# Shaping a nanobody against a FeoA-like protein

The target was a bacterial FeoA-like domain-containing protein, from a family associated with ferrous iron transport. Its site combined helices, strands and loops, with both charged and hydrophobic patches.

Target sequence: MEERISLTEMNANEFGKVVELIGGHGMVKSLENMGIRIGTEIRKVSQQLMGGPVIVSQGNTRVAIGYGMAKRIIIEVKK

Starting nanobody: QVQLQESGGGLVQAGGSLRLSCAASGRTFSLFSMGWFRQAPGTEREFVAAIYIRSGRTYYADSVKGRFTISIDKAKNTVYLQMNSLKPEDTAVYYCAADEPGSPKDTVDYWGQGTQVTVSS

Modelled complex:
């Protein structure tokens, strides 16, 4: 069974797929420049601290995402 | 607009317990997460605990894991921090914090006024 949560809610080392980006053109473009788009599979690297940046891995690459943007990235995770 | 009001702080001996409350008022239906930070004089404000309202997921700073428990009463829009086995190092002003899902800010959206917790040895 799948669950849809914000990127900020992912546990450390949890895997998920980006299913929604809640934001305007600028946010979408910034994420695309970092390799993040609908369908991208990621692993949460950092433990989420409220208000802190989120580190994810995409393949062998680590990406730092600001907290505001991370709140608006919706991830599908498995139970 | 959301306002946050902390209560429950005070003076307690080491090894003791306190329960902090944070009541949220205003447009609380849109809140995404609530949590607690603390700040001792001369230090940076540090994360303590958070709860994500929809998923129920909770997170704790390593320094408080196993001693502190965050919980929420959604009907009252109130988050609680149960603090057990208190140490002098837990002495700080404790701030309630809350976020909205659509906020573009890289920081917490709303802060409370703070409540003092003092743990004597």
């Amino acid at each position: 069974m799948e669950e849809r949560i914000s990127l900020t809610e992912m546990n450390a080392n949890e895997f998920g797929k980006v299913v929604e980006l809640i934001g305007g053109h600028g946010m979408v473009k910034s994420l695309e420049n970092m390799g993040i788009r609908i369908g991208t599979e990621i692993r949460k690297v950092s433990q989420q601290l409220m208000g802190g940046p989120v580190i994810v891995s995409q393949g062998n690459t680590r990406v730092a995402i600001g907290y505001g943007m991370a709140k608006r990235i919706i991830i599908e995770v498995k139970k | 607009q959301v306002q946050l009001q902390e209560s429950g702080g005070g003076l307690v001996q080491a090894g003791g317990s306190l329960r902090l409350s944070c009541a949220a008022s205003g447009r609380t239906f849109s809140l995404f997460s609530m949590g607690w930070f603390r700040q001792a004089p001369g230090t940076e404000r540090e994360f303590v605990a958070a709860i994500y309202i929809r998923s129920g997921r909770t997170y704790y700073a390593d320094s408080v894991k196993g001693r502190f428990t965050i919980s929420i009463d959604k009907a009252k829009n109130t988050v609680y921090l149960q603090m057990n086995s208190l140490k002098p190092e837990d002495t700080a002003v404790y701030y309630c914090a809350a976020d909205e899902p659509g906020s573009p800010k890289d920081t917490v959206d709303y802060w409370g006024q703070g409540t003092q917790v003092t743990v004597s040895s």

Nothing here was measured: all structures and outcomes were computed predictions. Numbering runs sequentially along each chain, without an antibody scheme. Every swap was made in the binder, on the best design so far, called the working design.

## Around the target's M50 and E9

G35E was predicted to leave the working design the far better binder. G35, in the binder's CDR1 loop, had only grazed target M50, and the variant had no reliable pose. A charged side chain probably fitted poorly beside that hydrophobic methionine.

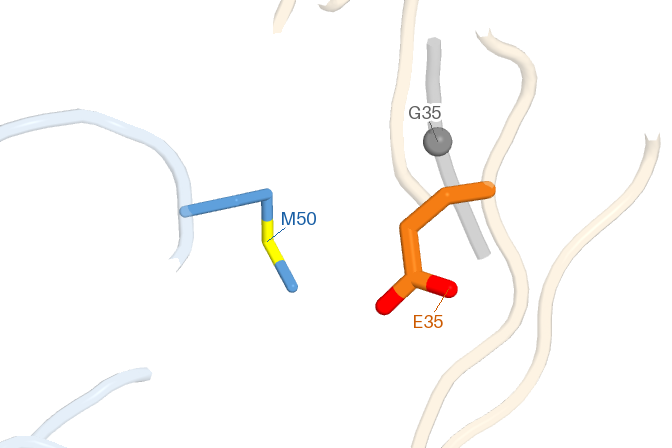
G35E beside target M50, with the old residue in gray, the new one in orange and the target in blue. In every panel, a dashed line is a polar contact in that particular model; only those that persist from model to model count as bonds in the text.

Y52F left predicted affinity about as it was, and was not kept. In CDR2, Y52 had rested against target T8 and E9 and hydrogen-bonded to the T8 backbone. Phenylalanine kept the packing but lacked the hydroxyl for that bond. Elsewhere, binder Y59 lost its bond to target N11, while binder D106 gained one to the backbone of target Y67, perhaps compensating.

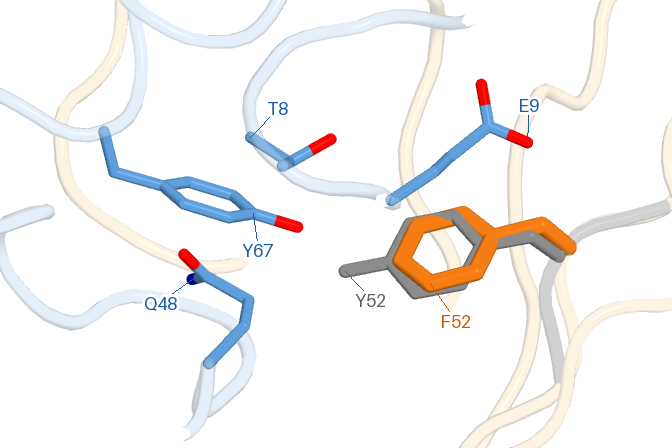
Y52F with target T8, E9, Q48 and Y67.

Against the working design, D99E+K105S lost heavily on predicted affinity. In CDR3, D99 had packed against and hydrogen-bonded to target Y67, while K105 shared a backbone hydrogen bond with target G68. The variant could not be placed confidently, and neither swap could be blamed alone.

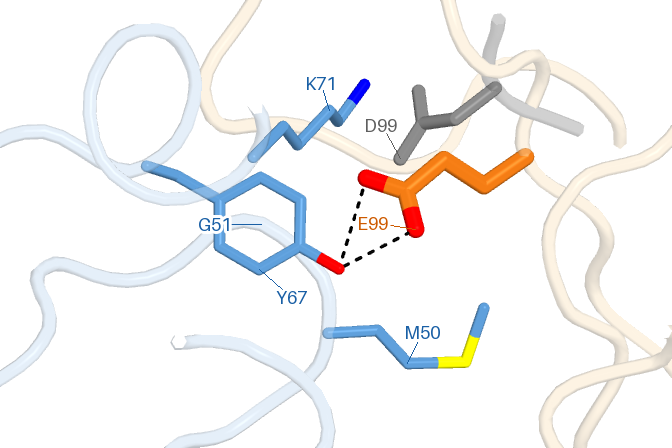
D99E among target M50, G51, Y67 and K71.

Had R57Y+A97I gone ahead, predicted binding would have been far weaker. R57, in CDR2, had formed salt bridges with target E3 and E14, lain against E9 and hydrogen-bonded to its backbone. Binder A97 had merely brushed target M50. No dependable pose emerged. Removing a positive charge from an acidic patch was a plausible cause, though the bulkier isoleucine could also have contributed.

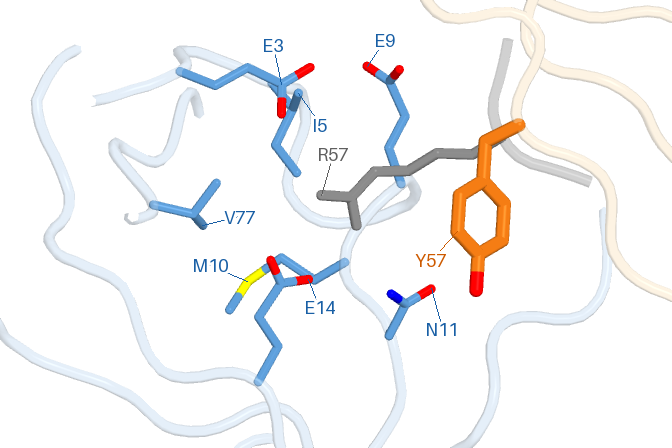
R57Y laid onto the earlier pose, near target E3, E9 and E14.

## CDR1 and the approach to target K71

F32G made little difference to predicted affinity, so the working design stood. F32, in CDR1, had packed against target S6, E9 and K71, whereas glycine made no lasting contact. The aromatic ring apparently contributed less than its contacts suggested.

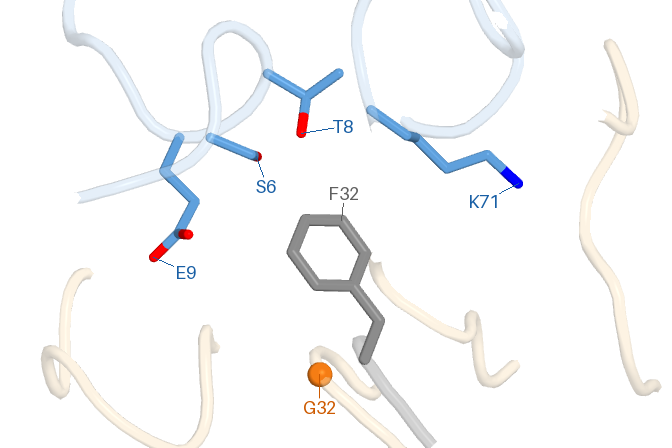
F32G with target S6, T8, E9 and K71.

The K105Y design tied with the working design on predicted affinity and was set aside. The backbone bond from this CDR3 position to target G68 gave way to glancing contact with G68 and K71. New hydrogen bonds from binder Y59 and D106 to the backbones of target M10 and Y67, respectively, may have offset the loss.

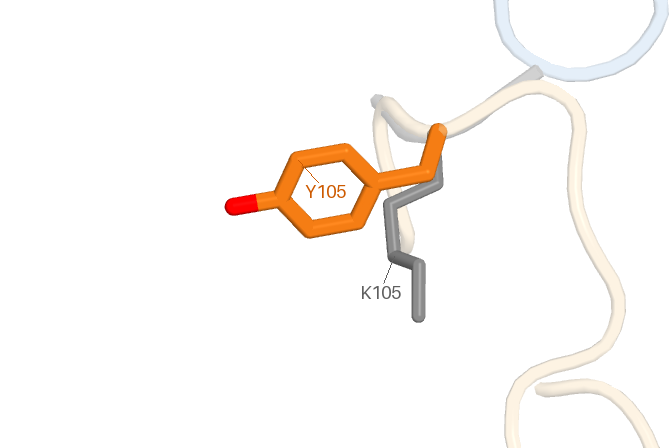
K105Y, with no target residue close enough to be drawn.

With S30G+F32L, the working design was predicted to be outperformed, and both CDR1 swaps were carried forward. Position 30 had no steady contact before or after. Leucine kept the packing on target K71 but gave up that on S6 and E9. Binder Y52 gained a hydrogen bond to target T8, and the backbone of binder E100 lost one to target K71. A smaller hydrophobic side chain and a flexible glycine may have let the loop settle differently, but their effects could not be separated.

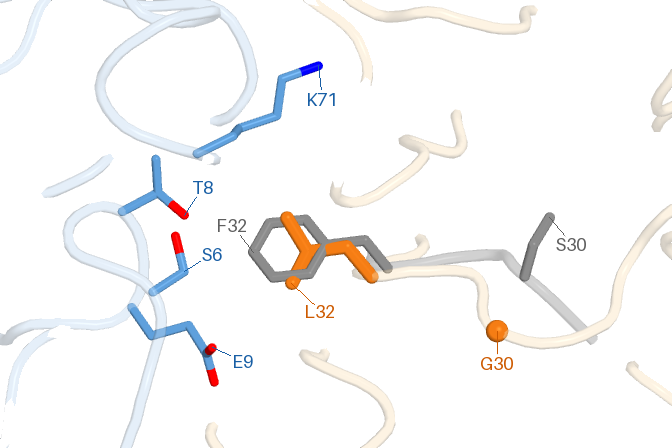
S30G+F32L with target S6, T8, E9 and K71.

## The base of CDR3 and the acidic patch

A97S weakened predicted affinity and was dropped. Alanine at the base of CDR3 had lightly touched target M50, while serine held no steady contact. The backbone of binder S103 also lost a hydrogen bond to target K71. A polar hydroxyl may have suited the methionine's surroundings less well than a plain methyl group.

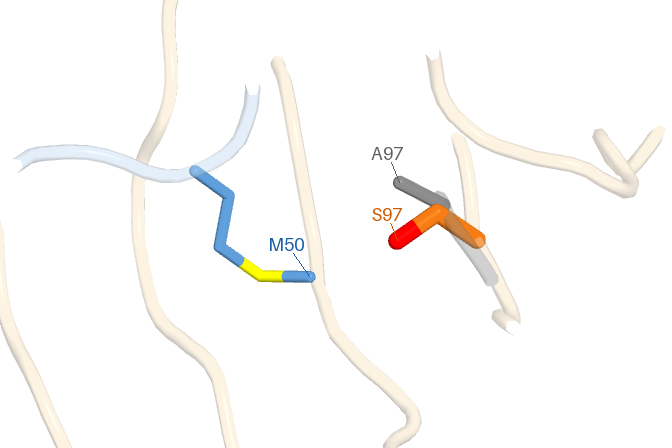
A97S beside target M50.

Against the working design, R57Y alone lost by a wide margin on predicted affinity. No reliable pose remained, this time without a second swap to share the blame. Tyrosine can pack and hydrogen-bond, but it cannot replace arginine's salt bridges to target E3 and E14, which suggested that this charge pairing anchored CDR2.

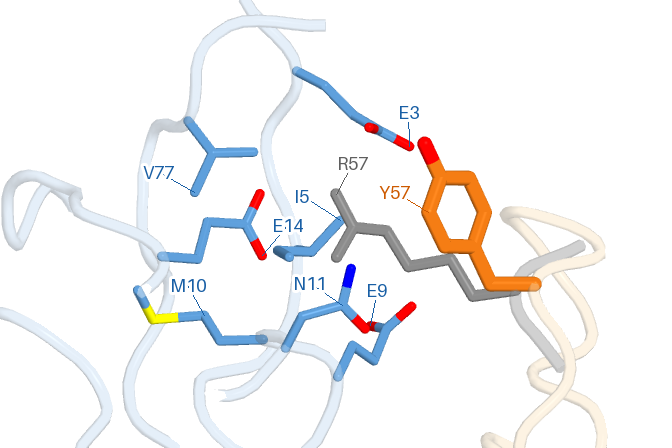
R57Y overlaid on the earlier pose, with target E3, I5, E9 and E14.

## CDR3 beside target I22, K71 and R72

G102R was predicted to outperform the working design and was adopted. Glycine had only skimmed target R72, whereas arginine packed against target I22. Binder Y59 gained packing on target N11, although binder Y52 lost its packing and a hydrogen bond at target T8, and binder R54 lost its bond to the backbone of target R4. No new salt bridge appeared, so arginine's long hydrocarbon stem may have mattered more than its charge.

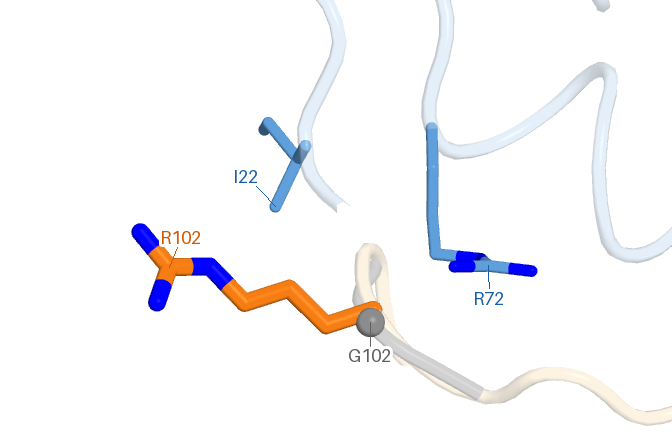
G102R with target I22 and R72.

P101N+D109T sharply weakened predicted affinity. Binder P101 had made only faint contact with target K71 and R72, but binder D109 had formed a salt bridge with K71. The variant had no convincing pose. Neutral threonine could not preserve that bridge, though replacing a rigid proline might also have disturbed the loop.

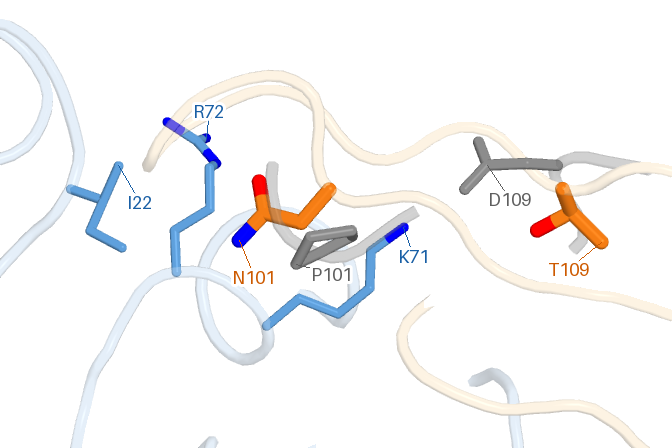
P101N+D109T laid onto the earlier pose, near target I22, K71 and R72.

The S103D design lost to the working design on predicted affinity. Serine and aspartate both hydrogen-bonded to target K71 through their own backbone, so the contacts did not explain the decline. Placing an acid near that lysine produced no new salt bridge.

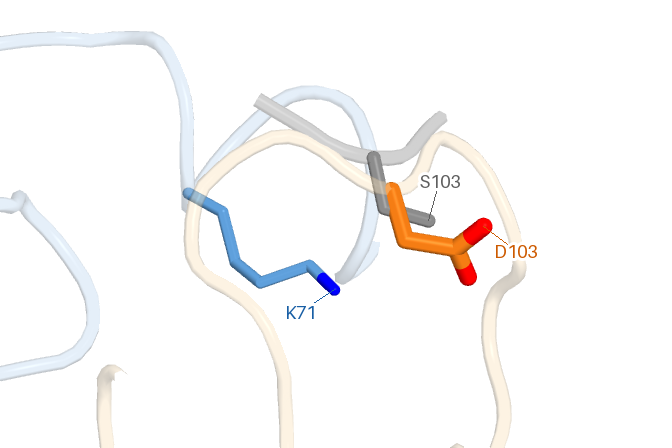
S103D beside target K71.

Had P104I gone ahead, it would only have matched the working design's predicted binding, so proline stayed. Both side chains just grazed target G68 and R72. Binder Y52 recovered its packing and hydrogen bond at target T8, while binder S103 lost its backbone bond to target K71, in what looked like an even trade.

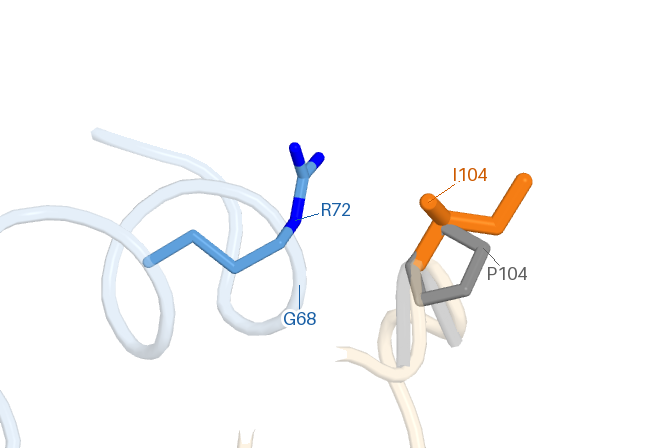
P104I with target G68 and R72.

D99H+D109S cut predicted affinity severely. The pair removed two CDR3 acids, D99 with its hydrogen bond to target Y67 and D109 with its salt bridge to target K71, and left no trustworthy pose. This second steep drop involving D109 pointed toward the bridge, without isolating it.

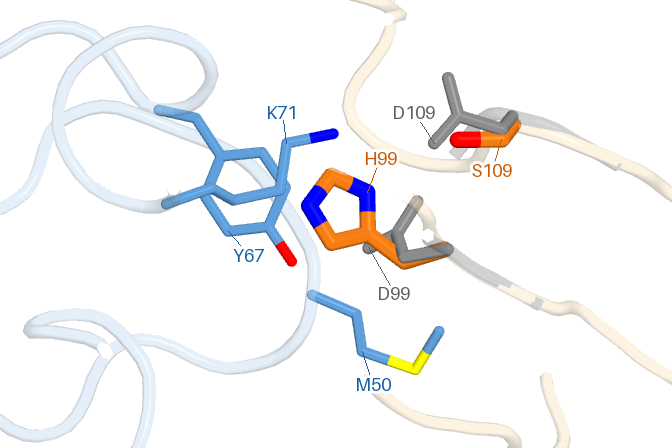
D99H+D109S overlaid on the earlier pose, with target M50, Y67 and K71.

Against the working design, P101L won on predicted affinity and was carried forward. Proline had barely reached target K71 and R72, but leucine settled against target I22, a natural hydrophobic partner. Binder L32 gained packing on target S6, and binder Y52 regained its packing and hydrogen bond at target T8. The benefit may therefore have included better seating of the other loops.

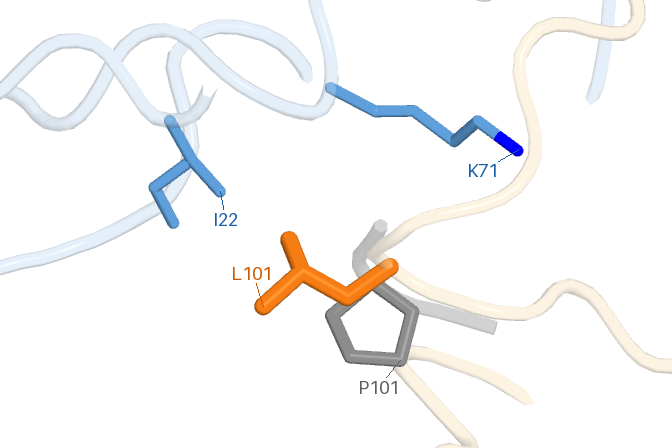
P101L with target I22 and K71.

## Across the face from target Y67 to E9

T107G was predicted to bind about as well as the working design and was not kept. In CDR3, threonine had brushed target Y67, and glycine lightly touched M50 and G51 as well. Binder R57 gained packing on target I5, and binder D99 formed a salt bridge with target K71, yet these additions brought no clear advantage.

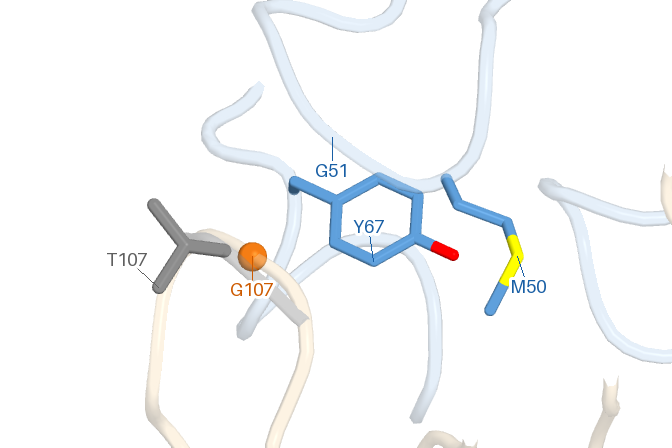
T107G among target M50, G51 and Y67.

Y59W+L101D greatly weakened predicted affinity. In CDR2, Y59 had hydrogen-bonded to target N11 and the E9 backbone while resting on Q47 and L49. Tryptophan packed against target M10, N11 and Q47 but made neither bond. Aspartate at 101 gave up target I22 and only grazed K71. Binder L32 also lost target S6, and binder E100 lost a backbone bond it had regained with target K71. Either the missing hydrogen bonds or the lost hydrophobic contact could have driven the decline.

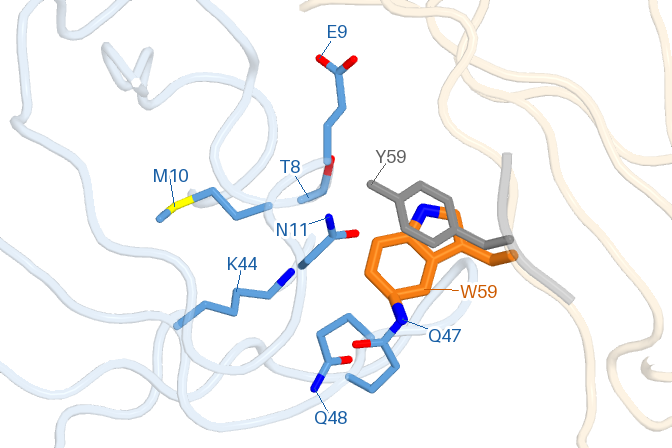
Y59W with target E9, M10, N11 and Q47.

The L32I design lost to the working design on predicted affinity. Leucine had packed against target S6 and K71, while isoleucine only skimmed those residues and E9. Since glycine had been tolerated here in an earlier design, lost packing seemed an incomplete explanation. Isoleucine branches close to the backbone and may have fitted the loop awkwardly.

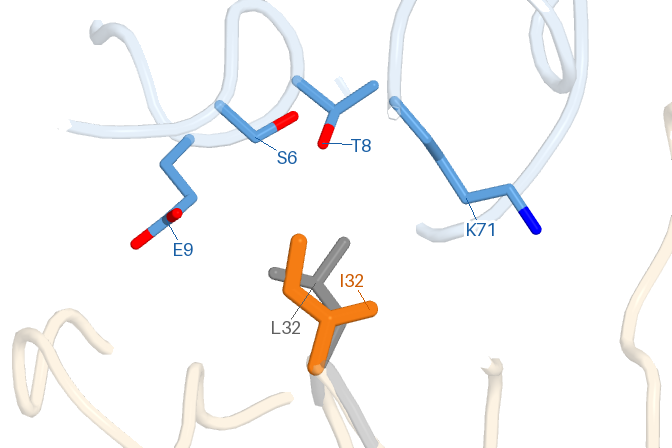
L32I with target S6, T8, E9 and K71.

Had D99V+T107G gone ahead, predicted binding would have stayed about level, so the working design was retained. Valine exchanged aspartate's hydrogen bond and packing at target Y67 for packing on M50 and K71. Binder G107 lightly touched target M50, G51 and Y67, and binder D106 picked up packing on Y67. Because T107G alone had also tied, position 99 appeared able to trade polar contact for hydrophobic contact, at least alongside that glycine.

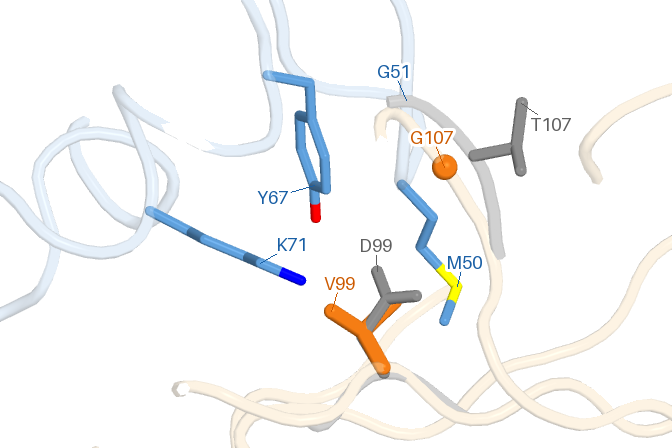
D99V+T107G among target M50, G51, Y67 and K71.

## The whole interface

The best design carried S30G+F32L+P101L+G102R. It was predicted to bind far better than the starting nanobody, with moderate confidence in the modelled interface.

Final sequence: QVQLQESGGGLVQAGGSLRLSCAASGRTFGLLSMGWFRQAPGTEREFVAAIYIRSGRTYYADSVKGRFTISIDKAKNTVYLQMNSLKPEDTAVYYCAADELRSPKDTVDYWGQGTQVTVSS

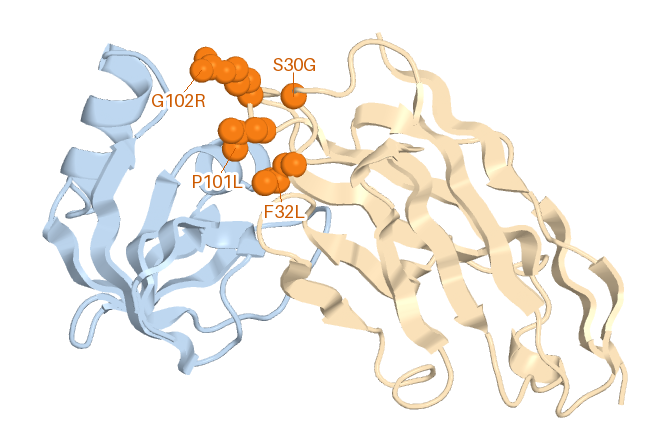
The final complex, with the target in pale blue, the binder in pale orange and the side chains changed from the start as orange spheres.

The predictions favored a binder with arginine at 57 to meet target E3 and E14. Tyrosines at binder 52 and 59 supplied packing and hydrogen bonds nearby, though phenylalanine served about as well at 52. Aspartate at binder 109, paired with target K71, looked worth preserving, on evidence from double swaps only. Binder F37, F47, A50 and V108 formed a hydrophobic cradle for target M50, but were never varied.

The predicted gains came with side chains able to pack on target I22, namely leucine at binder 101 and arginine at 102, and with leucine at 32 alongside glycine at 30. The predictions argued against tyrosine at binder 57, isoleucine at 32, aspartate at 103, and putting glutamate at 35 or serine at 97 beside the target's M50.